# Nanobody substitutions at the surface of a carrier domain protein

The target was a carrier domain-containing protein from Pseudomonadota, possibly a single domain of a longer chain. Its site was largely helical, combining hydrophobic side chains with many acidic ones.

Target sequence: MQEFYEGLAEILEVAPETIKPELTLEEEQWDSMAIISCVALIDEVYGQLISGSSLTGCKTVADIQNLISKSM

Starting binder, a 119-residue nanobody: EVQLVESGGGLVQPGGSLTLSCAASGFTFSSSVMAWYRQAPGKKRELVAGIDSRGYITYMDSVKGRFTISRDNAKNSVYLQMNSLRAEDTAVYYCATFNRVSGRWRLVWGQGTLVTVSS

Backbone model:
């Protein structure tokens, strides 16, 4: 669903169309609030509980998507 | 409409305590991510503490052991208990939320409450 991209765009404060697998998660944008918000987003959209520590290690949007796929 | 109303700010001496409250309305509070940020004059706004719907909590390093975030879903409120206050804690404190509102994910901020720590 596109809902994940829209929520992530809100978290990162970018336009939804910039969300693509190769987009890097900049340190200024990927802070503790972004991570805790992303945990809530993934839970609501996919019904999956992914640890904040796992998300901390993500460098791109693809890294996040890989974590979601593994928990399915 | 989403509303976040902070209260509890004021003047306090170093070593003192304050409790900040944030009353929330206009969204499903029990499923929200809630946070406190602060901004001192001439500095960037910084995350102080965050709490999600399942009770996962994060703090910035300088407040660990002194500040406690909590939530009360029955009262649609989030709190920040601030103990052992220091002059460096002087800032405007903002309540913030990330949640699904009217079918869209929203990051919303309150208007802020001033905390001044001075002798």
């Amino acid at each position: 669903m596109q809902e994940f991209y829209e929520g992530l765009a809100e978290i990162l404060e970018v336009a939804p169309e910039t969300i693509k697998p190769e987009l890097t998660l900049e340190e200024e944008q990927w802070d503790s609030m972004a991570i805790i918000s992303c945990v809530a987003l993934i839970d609501e959209v996919y019904g999956q509980l992914i640890s904040g520590s796992s998300l901390t290690g993500c460098k791109t949007v693809a890294d996040i998507q890989n974590l979601i796929s593994k928990s399915m | 409409e989403v509303q976040l109303v902070e209260s509890g700010g004021g003047l306090v001496q170093p070593g003192g305590s304050l409790t900040l409250s944030c009353a929330a309305s206009g969204f499903t509070f029990s499923s929200s991510v809630m946070a406190w940020y602060r901004q001192a004059p001439g500095k960037k706004r910084e995350l102080v503490a965050g709490i999600d719907s399942r009770g996962y909590i994060t703090y910035m390093d300088s407040v660990k052991g002194r500040f406690t975030i909590s939530r009360d879903n029955a009262k649609n409120s989030v709190y920040l208990q601030m103990n052992s206050l220091r002059a460096e804690d002087t800032a405007v404190y903002y309540c913030a939320t990330f949640n699904r509102v009217s079918g869209r994910w929203r990051l919303v901020w309150g208007q802020g409450t001033l905390v001044t720590v001075s002798s």

The target's helices supplied I11, M33, I36, A40 and L41 along with the acidic E3, E10, D43 and E44, while its loops added E13, E28 and D31.

All structures and effects on binding were computed, so they are plausible estimates rather than measurements. Each variant was made from, and ranked against, the best design up to that point, called the parent.

## 1. V33→Q

With V33→Q in CDR1, the first binding loop, the parent was predicted to be outperformed as a binder. The starting design could not be placed reliably on the target, whereas the variant settled with Q33 against target M33 and I36. Glutamine's longer reach and polar tip may have suited the edge of this hydrophobic patch. The variant became the parent.

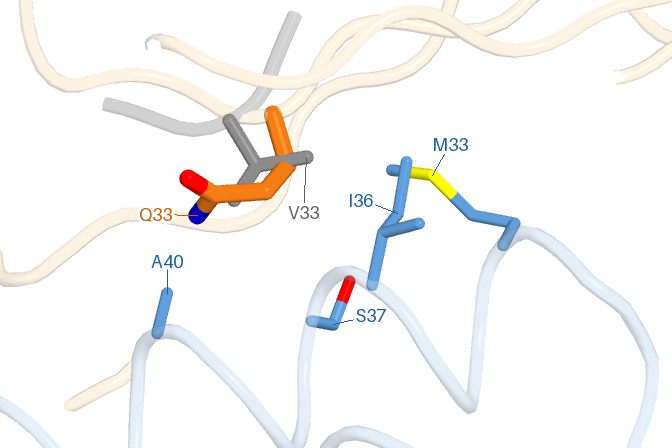
V33→Q beside target M33, I36, S37 and A40, with the old side chain gray, the new one orange and target residues blue. Here and below, any dashes link polar atoms that lie close in one sampled model; the text follows the consensus of the predictions, so the two can differ.

## 2. F98→L

The main effect of F98→L in CDR3 was a greatly weakened predicted interaction. The phenylalanine had rested against target E10, I11 and S37, but with leucine no dependable binding arrangement emerged. A broad aromatic ring probably covered this surface better than a smaller, branched chain, and F98 was kept.

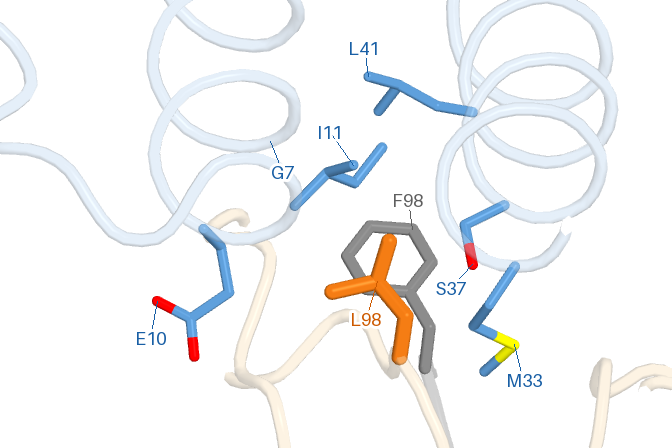
F98→L, overlaid on the parent's pose, with target G7, E10, I11, M33, S37 and L41.

## 3. G50→W

With G50→W introduced in CDR2, predicted affinity fell. Glycine had made no consistent contact, while tryptophan reached target I36, V39 and L49 in a shifted pose. Binder L47 and Y56 gained contacts, but Q33 and A35 lost their hold on target M33, Q33 also left target I36, and binder D52 approached the like-charged target D43. The bulky ring apparently displaced the binder from a better position, and it was dropped.

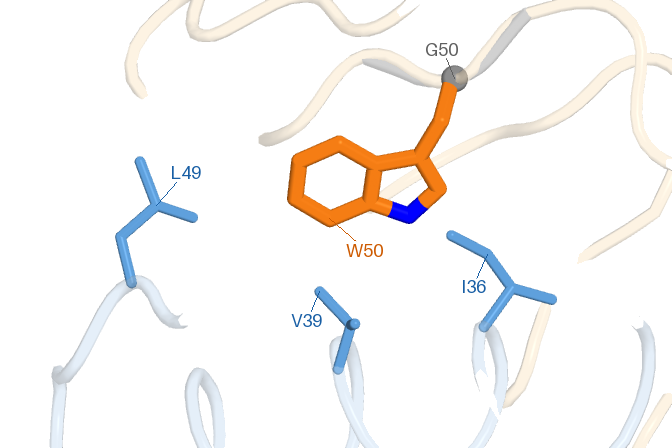
G50→W, with the parent overlaid on the new pose, beside target I36, V39 and L49.

## 4. R106→Y

The R106→Y variant, modelled with the target, appeared a much weaker binder and had no well-defined placement. In the parent, this CDR3 arginine had only grazed target E10, so direct contact did not explain the size of the loss. Its positive charge may have helped near an acidic surface. R106 stayed.

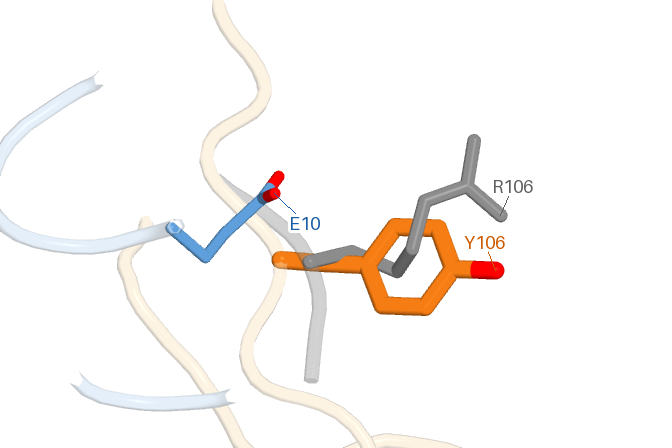
R106→Y, overlaid on the parent's pose, near target E10.

## 5. W105→L

Carrying W105→L in CDR3, the binder was expected to attach far less firmly. Tryptophan had formed a hydrogen bond to target E3 and lain against target G7, L41 and E44. With leucine the pose became uncertain, plausibly because it offered neither the broad ring nor its hydrogen-bond donor. The parent was retained.

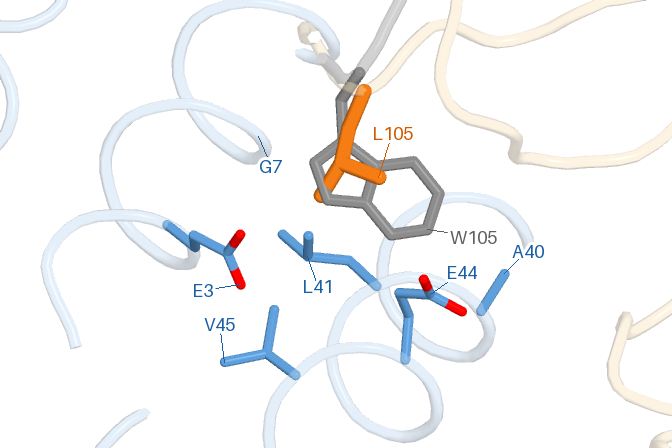
W105→L among target E3, G7, A40, L41, E44 and V45.

## 6. R100→K

Under R100→K in CDR3, computed affinity went up sharply. Lysine preserved arginine's salt bridges to target E3 and E44 and added close packing against that E44, while binder W105 gained packing against target E3. Since the charge was unchanged, the gain probably came from the fit of the slimmer side chain. K100 was carried forward.

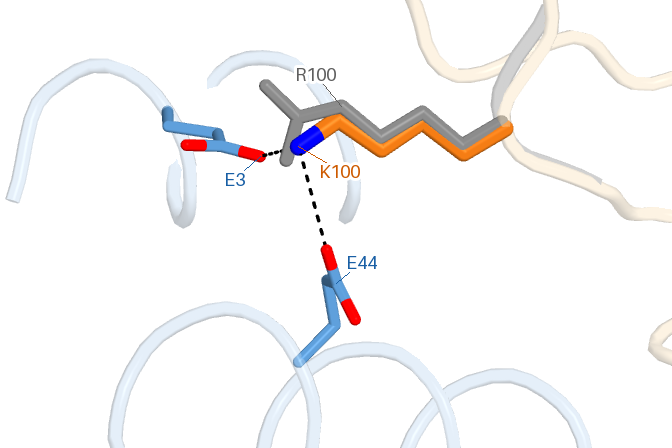
R100→K beside target E3 and E44.

## 7. A35→G

After A35→G in CDR1, the parent was predicted to be roughly matched as a binder. Alanine had sat against target M33, which glycine only brushed. The methyl group therefore seemed to contribute little, and the parent kept A35.

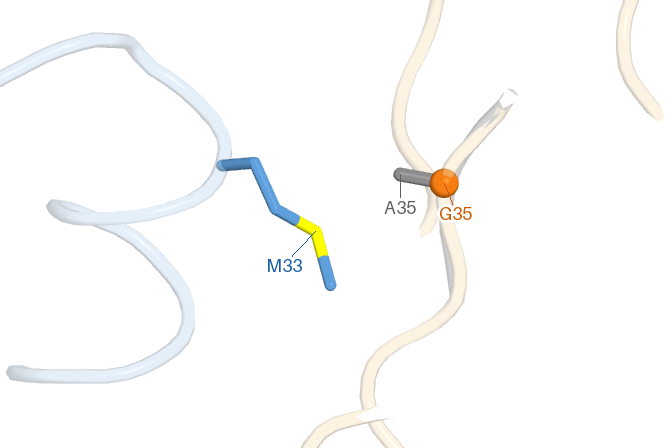
A35→G beside target M33.

## 8. I51→V

The I51→V substitution in CDR2 left the predicted interaction essentially alone. Both residues made only marginal contact with target I36, so shortening the side chain presumably changed little at the interface. The substitution was not adopted.

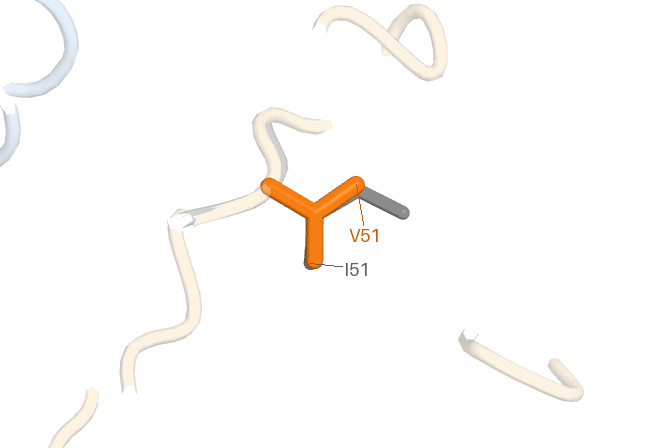
I51→V, with no target residue near enough to be drawn.

## 9. Q33→V

With Q33→V restoring the starting residue, predicted affinity fell steeply. Valine still met target M33 and I36 but missed target A40, which glutamine reached in this parent. Binder Y37 lost its hydrogen bond to target D31, binder L47 its packing there, and binder D52 its contact with target I36. Glutamine thus appeared to help seat the surrounding surface, and it was retained.

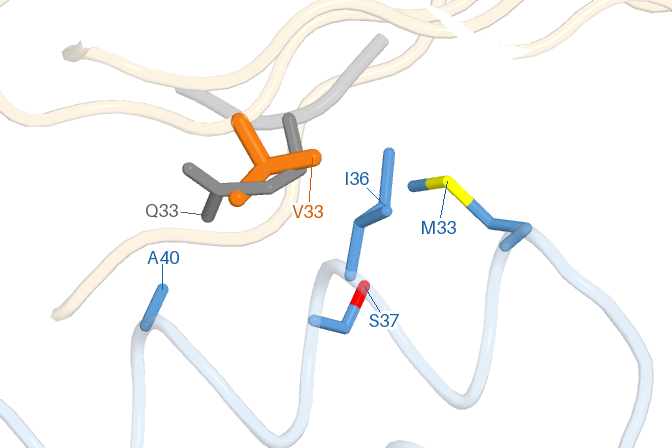
Q33→V beside target M33, I36, S37 and A40.

## 10. D52→Y

Modelled in complex, the D52→Y variant seemed a far weaker binder. The CDR2 aspartate had lain against target I36, whereas the tyrosine variant found no reliable position. Although an aromatic ring can pair well with isoleucine, there may have been too little room for one here. D52 remained.

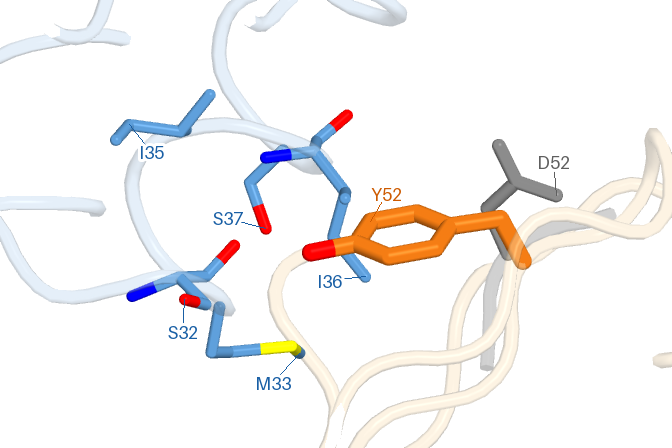
D52→Y, overlaid on the parent's pose, with target S32, M33, I35, I36 and S37.

## 11. W105→F

Bearing W105→F, the binder was predicted to hold the target much less firmly. Tryptophan had contacted target E3, G7, L41 and E44, and with phenylalanine the complex was poorly defined. Together with the leucine result, this suggested that neither hydrophobicity nor aromaticity sufficed. Tryptophan's size, its hydrogen bond to target E3, or both probably mattered, and it was kept.

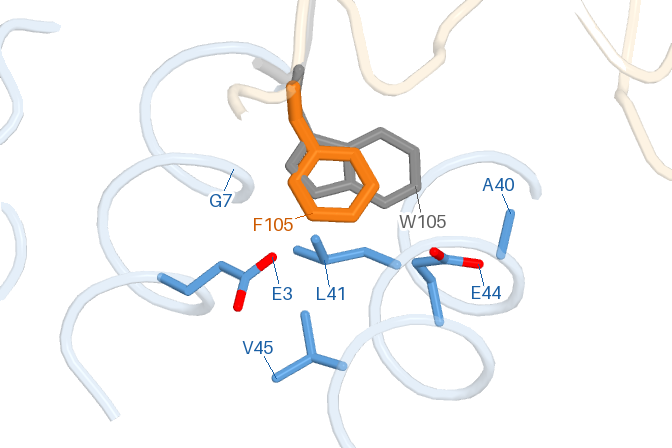
W105→F among target E3, G7, A40, L41, E44 and V45.

## 12. Q33→L

Under Q33→L, modelled affinity went down markedly. Glutamine's contacts with target M33, I36 and A40 gave way to an uncertain pose. Leucine might have seemed a natural partner for these nonpolar residues, yet like valine it fared poorly, hinting that glutamine's shape or polar amide mattered. The parent was unchanged.

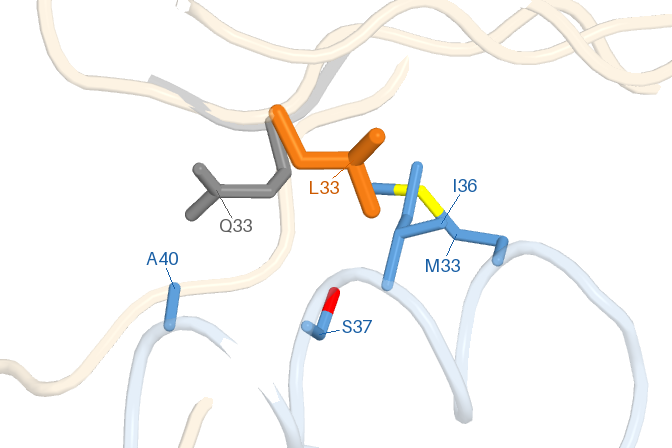
Q33→L, overlaid on the parent's pose, with target M33, I36, S37 and A40.

## 13. L107→N

After L107→N in CDR3, the parent remained the better predicted binder and was kept. Asparagine preserved the packing and the binder's backbone hydrogen bond at target E10, and added a hydrogen bond to that residue's backbone, but lost leucine's contact with target E13. Elsewhere, binder R54 gained a salt bridge to target D43, while binder W105 lost packing against target E3. The new polar contacts apparently did not repay the lost packing.

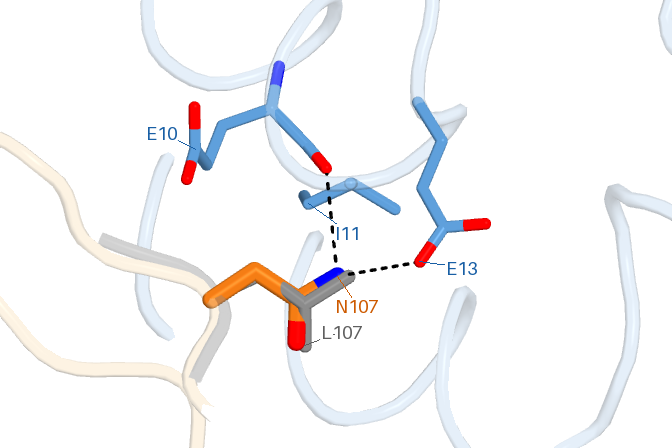
L107→N beside target E10, I11 and E13.

## 14. K100→Y

The consequence of K100→Y was a severely weakened computed interaction. Tyrosine still lay against target E44 but could not reproduce lysine's salt bridges to target E3 and E44. Binder W105 also lost its hydrogen bond and packing with target E3, and contacted target A40 as binder Q33 left it. A positive charge seemed important between these glutamates, and K100 stayed.

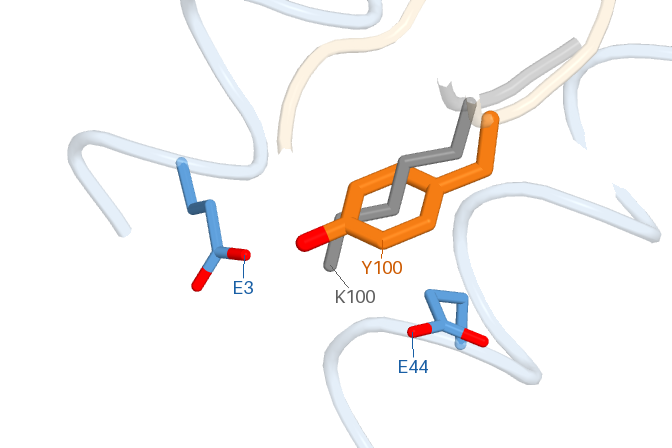
K100→Y beside target E3 and E44.

## 15. T58→H

Carrying T58→H in CDR2, the binder was expected to attach far more weakly. Threonine had nestled against target S32 and formed a hydrogen bond with it, but the histidine variant could not be positioned with confidence. Histidine can also form hydrogen bonds, so its larger, rigid ring was the likelier problem. T58 was retained.

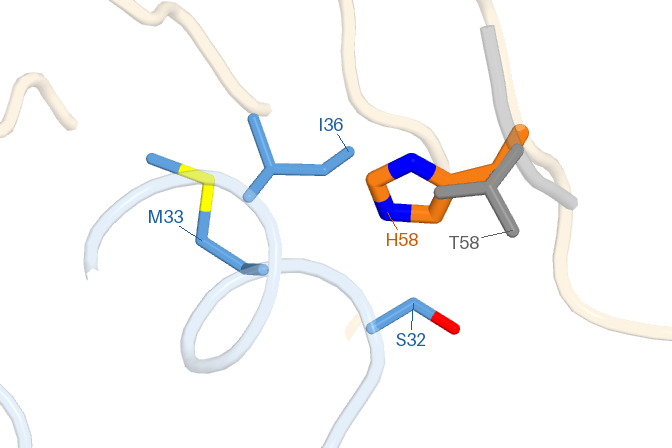
T58→H beside target S32, M33 and I36.

## 16. G50→A

Under G50→A, predicted affinity went up. Glycine had only skimmed target I36, whereas alanine set its methyl group against target M33, although binder Q33 lost contact with target A40. Given the tryptophan result, this position appeared to have room for a small addition but not a bulky one. A50 was adopted.

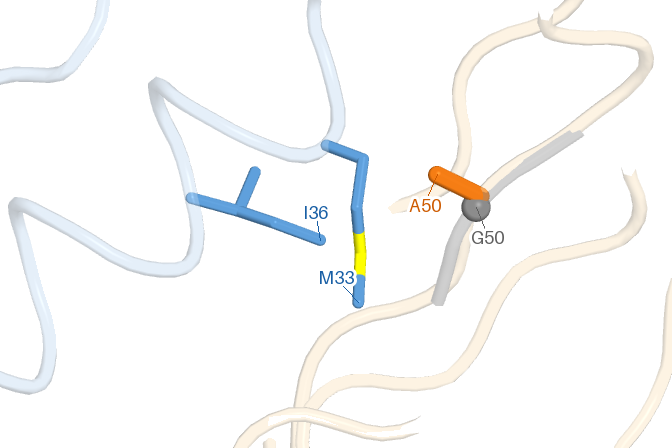
G50→A beside target M33 and I36.

## The best design and what the target favored

The best design carried V33→Q/G50→A/R100→K. It was predicted to bind far better than the starting design, with a confidently modelled interface.

Final sequence: EVQLVESGGGLVQPGGSLTLSCAASGFTFSSSQMAWYRQAPGKKRELVAAIDSRGYITYMDSVKGRFTISRDNAKNSVYLQMNSLRAEDTAVYYCATFNKVSGRWRLVWGQGTLVTVSS

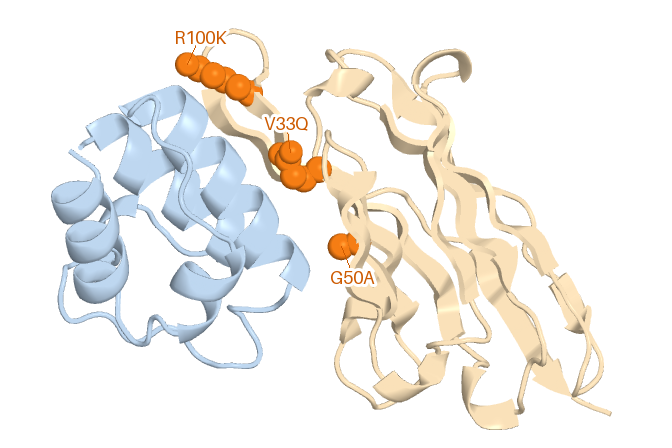
The final complex, with the target pale blue, the binder pale orange and the side chains changed by V33→Q/G50→A/R100→K as orange spheres.

Around target M33 and I36, the predictions favored modestly sized binder residues: glutamine at 33, alanine at 50 and aspartate at 52, with threonine at 58 beside target S32. In CDR3 they favored lysine at 100 to pair with target E3 and E44, and tryptophan at 105 to combine broad packing with a hydrogen bond to target E3. Binder F98 and L107 supplied hydrophobic packing around target E10, and arginine was preferred to tyrosine at 106.

The binder's framework also contributed, although these positions were not varied. Its K44 and R45 formed salt bridges with target E28 and E13, respectively, its Y37 and W109 formed hydrogen bonds with target D31 and E13, and its L47 lay along target D31, S32 and M33.

Small trims at binder positions 35 and 51 were tolerated. The predictions disfavored bulky rings at 50, 52 and 58, branched hydrophobic residues at 33, smaller replacements at 98 and 105, asparagine at 107, and loss of the positive charge at 100.